Engineer: The target is a LacI family DNA-binding transcriptional regulator from Microbacterium, possibly just one domain of it, and the binder is an antibody Fv.

Target: MMEGTSHERATLADVALFAGVSRSTASRVLTGSPNVSATACDAVQKAVEALGYVPDIAARSLAMRRDPGRSKTP

Starting design: VH: EVQLQQSGPELVKPGASVKVSCKASGYTSTRSNMYWVKQNHGESLEWIAYIHILFDIPFYNQKFQGKATVTLDKSSSTAFMHLNSLTSEDSAVYYCARRESKFVFWGQGTLVTVSA VL: QAVVTQESALTTSPGETVTLTCRSSTGAVLEENSVNWVQEKPDHLFSGLIGVTNKRFPGVPARFSGSLTGDKAVLTITGAQTEDEAIYFCALQYNLQLVFGGGTKLTVL

A model of the two together, with the target as the first chain:
Amino acid sequence: MMEGTSHERATLADVALFAGVSRSTASRVLTGSPNVSATACDAVQKAVEALGYVPDIAARSLAMRRDPGRSKTP
Amino acid sequence: EVQLQQSGPELVKPGASVKVSCKASGYTSTRSNMYWVKQNHGESLEWIAYIHILFDIPFYNQKFQGKATVTLDKSSSTAFMHLNSLTSEDSAVYYCARRESKFVFWGQGTLVTVSA
Amino acid sequence: QAVVTQESALTTSPGETVTLTCRSSTGAVLEENSVNWVQEKPDHLFSGLIGVTNKRFPGVPARFSGSLTGDKAVLTITGAQTEDEAIYFCALQYNLQLVFGGGTKLTVL
Repeated sequence: MMEGTSHERATLADVALFAGVSRSTASRVLTGSPNVSATACDAVQKAVEALGYVPDIAARSLAMRRDPGRSKTP
Repeated sequence: EVQLQQSGPELVKPGASVKVSCKASGYTSTRSNMYWVKQNHGESLEWIAYIHILFDIPFYNQKFQGKATVTLDKSSSTAFMHLNSLTSEDSAVYYCARRESKFVFWGQGTLVTVSA
Repeated sequence: QAVVTQESALTTSPGETVTLTCRSSTGAVLEENSVNWVQEKPDHLFSGLIGVTNKRFPGVPARFSGSLTGDKAVLTITGAQTEDEAIYFCALQYNLQLVFGGGTKLTVL
């Protein structure tokens, strides 16, 4: 059932845990820092895809552009 | 305190399947991974898989793809690992371990013996 | 593919400082390998000690510390106790795959 789906979004902490890296490493990968290995980048990207993670900045941008009644599905 | 209670020992024949359960009691975060680990004779450990409890998304050790399947029953707070096509090399103690950001908990282990 | 190597056995005495090492066949152990240390006491009692290289789990005594030193991960027990006699495993993460070391049997005499 769809109850609670909207508040059960993946967080950066979920991404870090699933990828097996620290939260700071996950953040550095997602912000494009050059001080991370290719292995860390790949692990974090896989976790992002698996969990359906949407960064807070991108989520705010999408919410601002979207008609609230048009495409929001639970 | 959180406890992970695993199902009891299994004695099975080659070619059979086994399903090991891991039930959480007490309070823990659903933003956690459940890991499955094999302890071989001679004390070595191999990771099998993990599954995110809230999102029900597994990730497998490539060596165990096709051999192991991990699942959840959220209504009973129980994780499962199914092993198919058992051989004597699958005889081991199998553990579940639950990891969230601040805590880790281990089950007591489940002995699986594959014998003709 | 990666192999994680630990000392097979170490002996120490109560009150001594002992260092256990964990090496990767792929090169230097890095922060993104998210090193975990796990203790196995007799009768298959597993407890997490340290996650993410150096973060002690709640309830773990302060005498246990984790670090990266040179190319390896290190577990240091400062002032070993008789109850620290156990097998210690490290686990490293490589691109979502976890690899355990062979374990170090620590004897405290």

How does the design sit?

Analyst: Structures and binding changes alike are computed from modelled interfaces, not measured. Numbering runs sequentially along each chain rather than by an antibody scheme.

Heavy-chain CDR-H1 and CDR-H2 cover the target's stretch from E8 to F18 and reach A50 and L51. Heavy-chain R31 forms a salt bridge with target D14, and heavy-chain Y50 and I57 lie against target F18. Light-chain CDR-L3 meets the target's A19, G20 and the helix bearing D42, A43 and K46, while light-chain E31 pairs with target R28.

Engineer: What does E to Y at light-chain position 32, in CDR-L1, do?

Analyst: It is predicted to diminish binding sharply. E32 hydrogen-bonds to target S37 and touches A40. The variant has no reliable placement, so its contacts are unknown, but a bulky neutral ring may be a poor stand-in for that carboxylate. E32 stays.

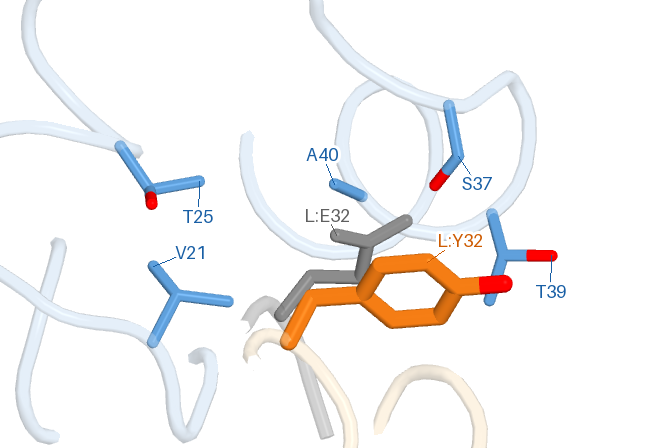
Light-chain E to Y at position 32, with the old side chain gray, the new one orange, and target residues including S37 and A40 blue. Each close-up shows one of several predicted models, with close polar atoms joined by dashes; some don't hold up in repeat predictions, and the text doesn't count them.

Engineer: What about two heavy-chain substitutions, N to I at position 33 in CDR-H1 and F to K at position 55 in CDR-H2?

Analyst: The pair ranks far lower than the start. N33 touches target L17 and hydrogen-bonds to its backbone, while F55 nestles among target E8, R9, A10, D14 and L51. No dependable complex emerges. Losing either the hydrogen bond or the ring could be responsible, and neither substitution is kept.

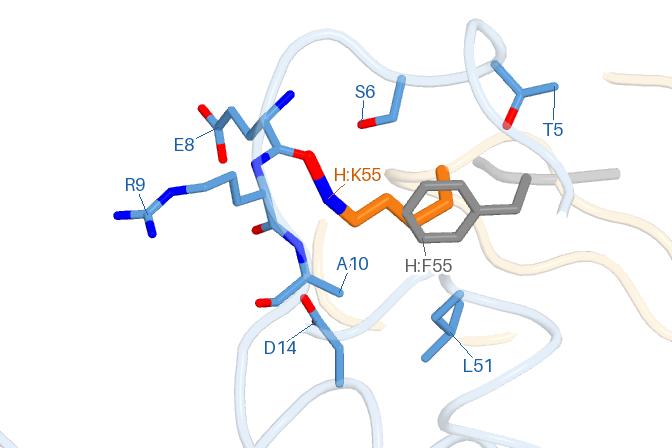
Heavy-chain F to K at position 55, near target E8, R9, A10, D14 and L51.

Engineer: And N to Q at light-chain position 95, in CDR-L3?

Analyst: That is computed to be unfavorable. N95 hydrogen-bonds to target D42. Glutamine carries the same amide one carbon farther out, which may spoil the geometry, though the modelled complex is too uncertain to show it. The start remains the best design so far.

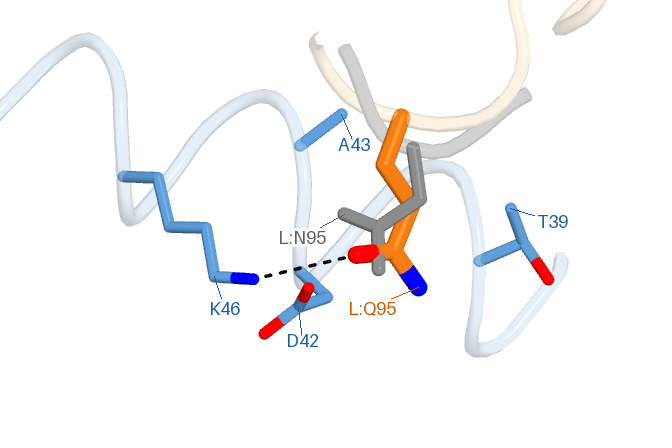
Light-chain N to Q at position 95, near target T39, D42, A43 and K46.

Engineer: How does N to T at that same position fare?

Analyst: It ranks higher and becomes the best design so far. T95 gives up target D42 and settles against V21, T39 and A43, a largely nonpolar patch that plausibly suits its methyl group.

The wider interface shifts too. Light-chain L96 gains a backbone-to-backbone hydrogen bond with target A19, and heavy-chain R99 reaches L17. The light-chain E31 salt bridge disappears, along with the heavy-chain N33 hydrogen bond and the contact between heavy-chain I57 and target L51.

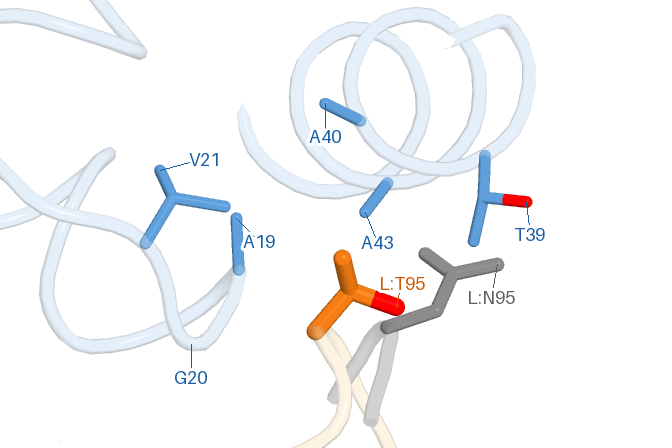
Light-chain N to T at position 95, with the old binder overlaid on the new pose, near target V21, T39 and A43.

Engineer: With T95 in place, what comes of F to L at heavy-chain position 55?

Analyst: Predicted binding diminishes greatly, so F55 stays. The variant cannot be positioned with confidence. Leucine is still hydrophobic, which suggests that the site between the target's E8 to A10 loop, D14 and L51 needs the breadth of a flat ring.

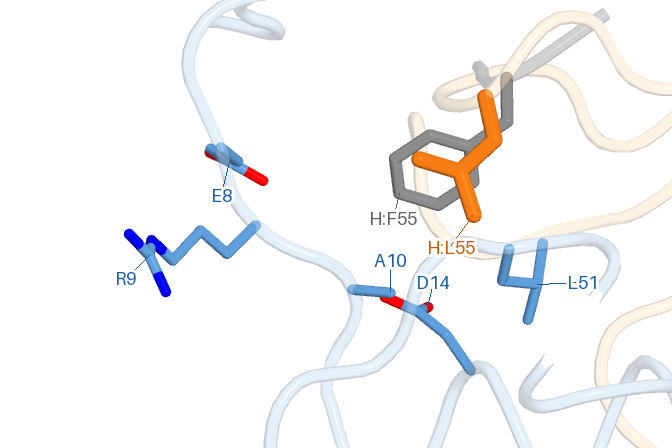
Heavy-chain F to L at position 55, near target E8, R9, A10, D14 and L51.

Engineer: Take Y to W at heavy-chain position 50, in CDR-H2, with L to V at light-chain position 96, in CDR-L3.

Analyst: Together they are computed to be strongly unfavorable and are dropped. Y50 rests on target F18 and hydrogen-bonds to its backbone, and L96 covers target A19 and A43. Tryptophan lacks the hydroxyl and valine has less reach, but with the arrangement unresolved, neither can be singled out.

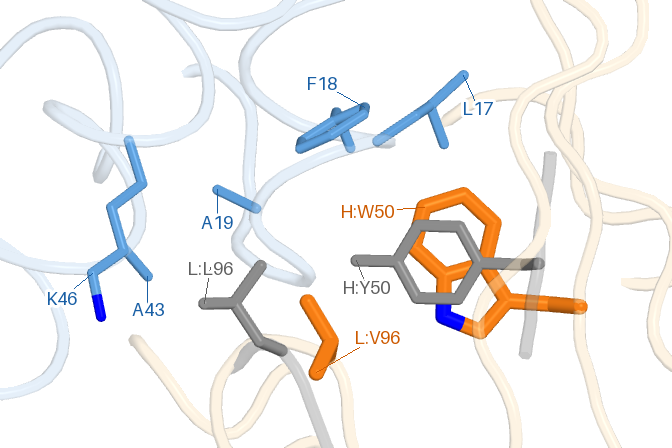
Heavy-chain Y to W at position 50 and light-chain L to V at position 96, near target F18, A19 and A43.

Engineer: What of F to Q at heavy-chain position 55, plus Q to S at light-chain position 93 in CDR-L3?

Analyst: This step ranks far below the best design so far and yields no trustworthy structure. It replaces the ring beside target A10 and L51 with a flexible polar chain, and shortens the residue touching target G20. Either might be costly, and neither carries forward.

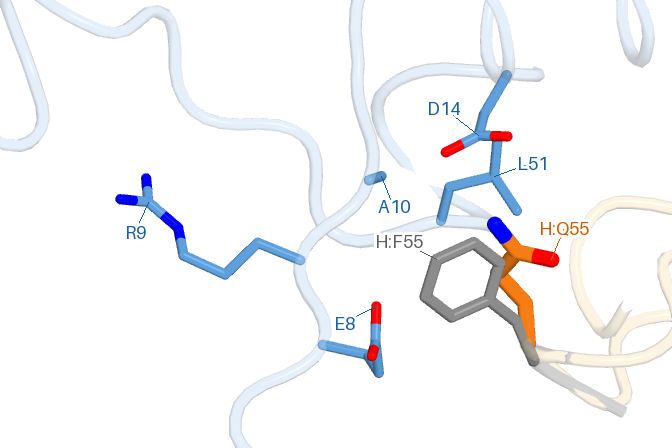
Heavy-chain F to Q at position 55, overlaid on the earlier pose, near target E8, A10, D14 and L51.

Engineer: And in the heavy chain, S to G at position 32 in CDR-H1 with L to Y at position 54 in CDR-H2?

Analyst: The combination is predicted to diminish binding and is set aside. Serine and glycine both only graze target L17. L54 touches target E8, whereas Y54 also reaches H7 and hydrogen-bonds to the E8 backbone. Heavy-chain H52 gains a hydrogen bond to target D14 as well.

However, heavy-chain N33 loses target L17, and light-chain T95 loses V21. Those nonpolar contacts may be worth more than the new polar ones, or glycine may loosen the loop.

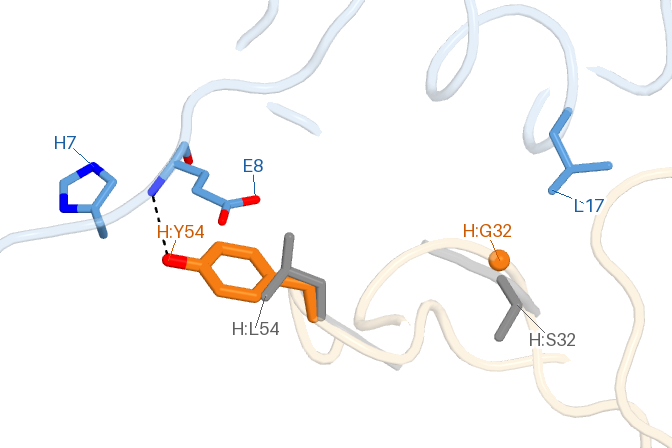
Heavy-chain S to G at position 32 and L to Y at position 54, near target H7, E8 and L17.

Engineer: How about R to N at heavy-chain position 31, in CDR-H1, with T to S at light-chain position 95?

Analyst: They rank much lower, and both are discarded. R31 now forms salt bridges with target E8 and D14 and hydrogen-bonds to the R9 backbone. Asparagine lacks its charge and length, while serine removes the methyl from T95. Both losses are plausible causes, but the variant's position is unclear.

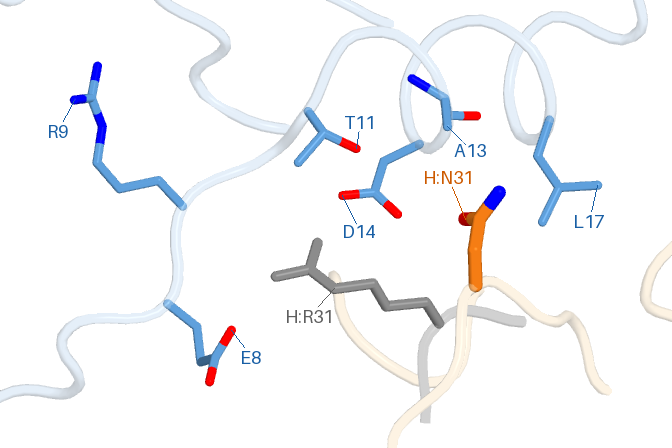
Heavy-chain R to N at position 31, overlaid on the earlier pose, near target E8, R9 and D14.

Engineer: What happens with Y to D at heavy-chain position 50?

Analyst: The computed effect is very unfavorable, with no settled binding mode. Aspartate is probably too short to reach the backbone of target F18, and it offers that hydrophobic ring a charge instead of an aromatic partner. Y50 is retained.

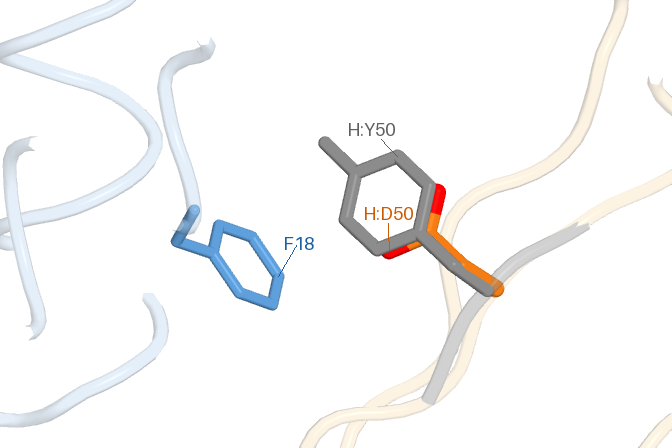
Heavy-chain Y to D at position 50, overlaid on the earlier pose, beside target F18.

Engineer: And Q to S at light-chain position 93 on its own?

Analyst: Even alone, it is predicted to diminish binding severely, so Q93 stays. This could account for the earlier pairing's result without any help from heavy-chain Q55. Serine may fall short of target G20, but that modest contact hardly explains so large a drop, and there is no reliable structure to inspect.

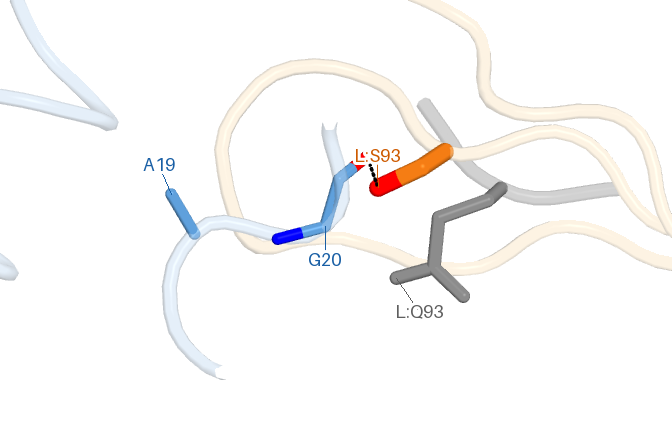
Light-chain Q to S at position 93, near target A19 and G20.

Engineer: Consider R to F at heavy-chain position 31 with L to N at light-chain position 96.

Analyst: That variant ranks far lower and is not kept. Phenylalanine cannot form arginine's salt bridges with target E8 and D14, and asparagine brings a polar amide to the methyl groups of target A19 and A43. Both look mismatched, though the uncertain model cannot apportion the loss.

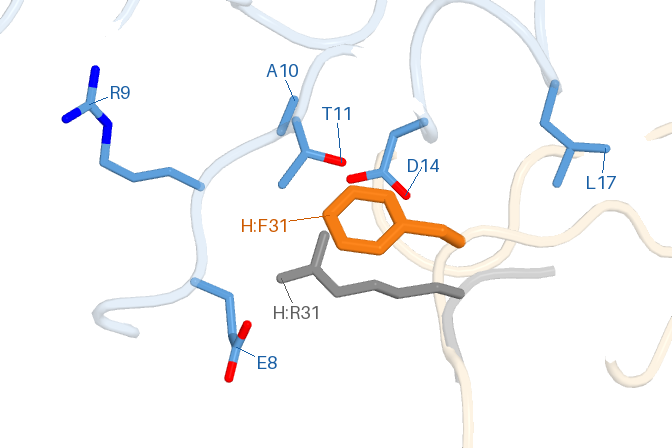
Heavy-chain R to F at position 31, overlaid on the earlier pose, near target E8, R9 and D14.

Engineer: What about F to Y at heavy-chain position 55, with F to N at light-chain position 57 in CDR-L2?

Analyst: A large loss of binding is predicted, so both phenylalanines remain. No convincing complex forms in the model. An added hydroxyl might crowd the site by target A10 and L51. Light-chain F57 has no consistent contact with the target, but it could support the antibody's own structure, so the cause stays open.

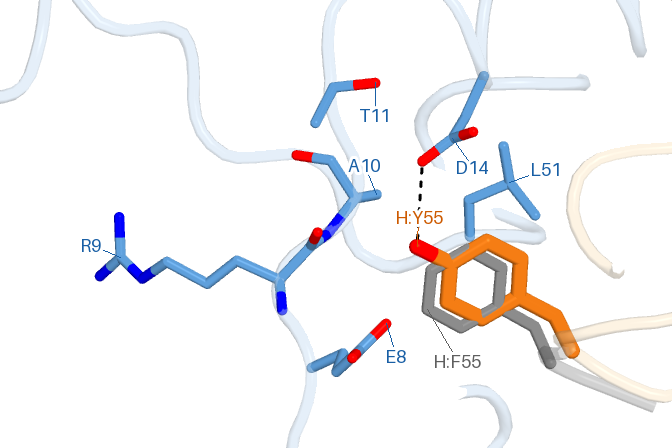
Heavy-chain F to Y at position 55, near target E8, A10, D14 and L51.

Engineer: And R to G at heavy-chain position 31, with Y to F at heavy-chain position 50?

Analyst: These are computed to be highly unfavorable and are left behind. Glycine removes the side chain that pairs with target E8 and D14. Phenylalanine keeps a ring for target F18 but lacks the hydroxyl to bond with its backbone. The placement is again doubtful, and the two effects cannot be separated.

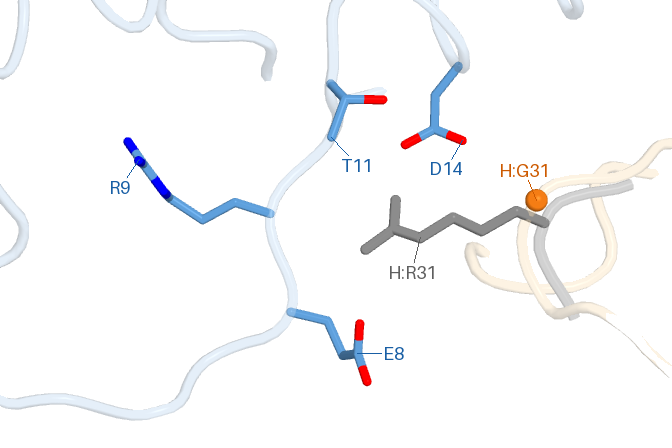
Heavy-chain R to G at position 31, near target E8, R9, T11 and D14.

Engineer: What does I to V at heavy-chain position 57, in CDR-H2, do?

Analyst: It is predicted to boost binding, giving a new best design so far. I57 touches target F18 and A50. V57 keeps both and regains L51, while heavy-chain R99 loses target L17. The smaller side chain may let the loop sit closer to this hydrophobic patch.

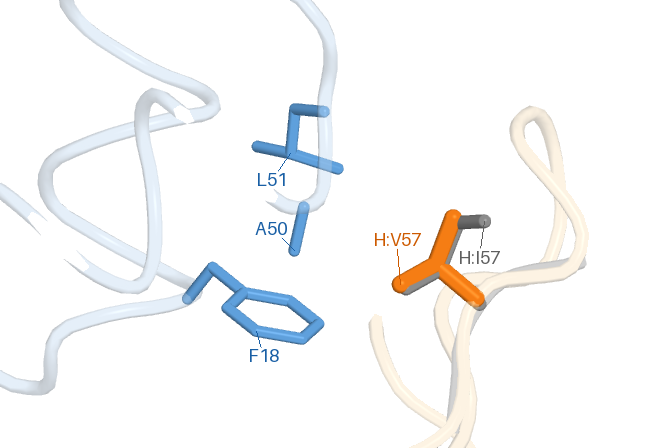
Heavy-chain I to V at position 57, near target F18, A50 and L51.

Engineer: On that background, how do N to L at heavy-chain position 33 and T to Y at light-chain position 95 fare?

Analyst: The design ranks higher, and both carry forward. N33 touches only target L17, whereas L33 also meets F18, putting a nonpolar side chain against nonpolar neighbors. Y95 keeps threonine's contacts with target V21, T39 and A43, extends to A40 and hydrogen-bonds to S37. This step alone cannot divide the credit.

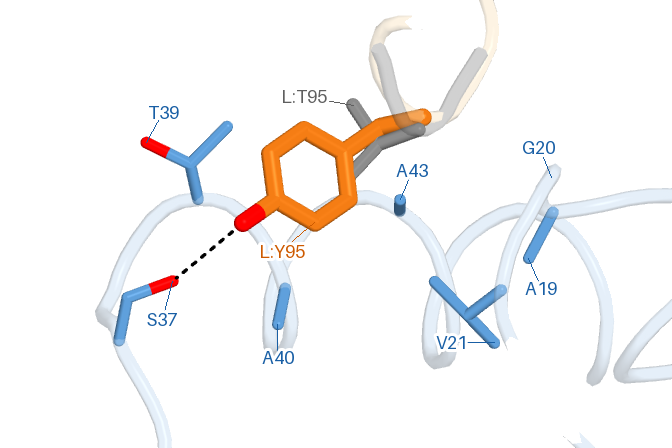
Light-chain T to Y at position 95, near target V21, S37, T39, A40 and A43.

Engineer: And L to N at heavy-chain position 33, keeping light-chain Y95?

Analyst: The reversal ranks far lower, so L33 stays. Asparagine still touches target L17 but loses F18. This isolates leucine's contribution alongside Y95 and suggests that hydrophobic contact here matters greatly. It gives no evidence that Y95 improves on threonine by itself.

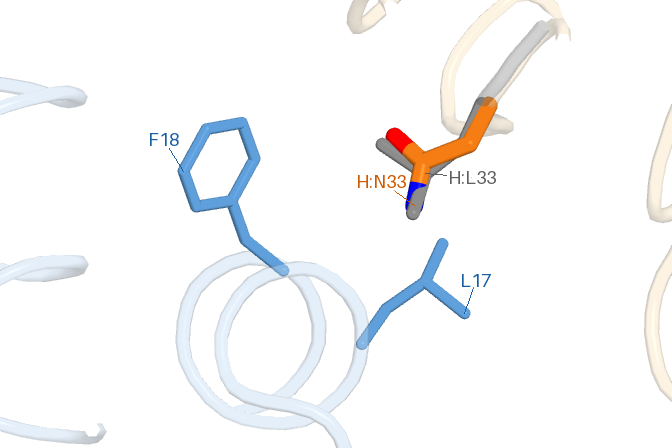
Heavy-chain L to N at position 33, near target L17 and F18.

Engineer: Which design comes out best overall?

Analyst: The one with heavy-chain N to L at position 33, heavy-chain I to V at position 57 and light-chain N to Y at position 95. It ranks far higher than the start, and its interface is predicted with confidence.

Final design: VH: EVQLQQSGPELVKPGASVKVSCKASGYTSTRSLMYWVKQNHGESLEWIAYIHILFDVPFYNQKFQGKATVTLDKSSSTAFMHLNSLTSEDSAVYYCARRESKFVFWGQGTLVTVSA VL: QAVVTQESALTTSPGETVTLTCRSSTGAVLEENSVNWVQEKPDHLFSGLIGVTNKRFPGVPARFSGSLTGDKAVLTITGAQTEDEAIYFCALQYYLQLVFGGGTKLTVL

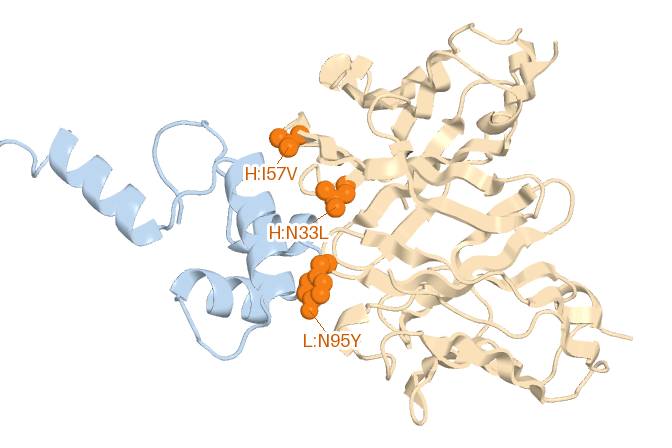
The whole final complex, with the target pale blue, the binder pale orange and the side chains that differ from the start as orange spheres.

Engineer: So what does this target want from a binder?

Analyst: The predictions favor a close hydrophobic fit around target L17, F18, A50 and L51. In the heavy chain, that means leucine at 33, compact valine at 57, tyrosine at 50 for its ring and hydrogen bond, and phenylalanine at 55, with H52 and F59 also meeting F18. Heavy-chain R31 complements the acidic E8 and D14, although it is only ever replaced in paired substitutions.

In the light chain, they favor glutamine at 93 beside target G20 and leucine at 96 over A19 and A43, the latter also tested only in pairs. Position 95 does best with nonpolar surface plus a hydroxyl for the patch around target V21, T39 and A43: threonine, or tyrosine together with heavy-chain L33.

They weigh against aspartate at heavy-chain 50, leucine at heavy-chain 55, and asparagine at heavy-chain 33 alongside light-chain Y95. In the light chain, they disfavor serine at 93, glutamine at 95 and, on the starting design, tyrosine at 32. Extra hydrogen bonds appear to be a poor trade when nonpolar contact is lost with them.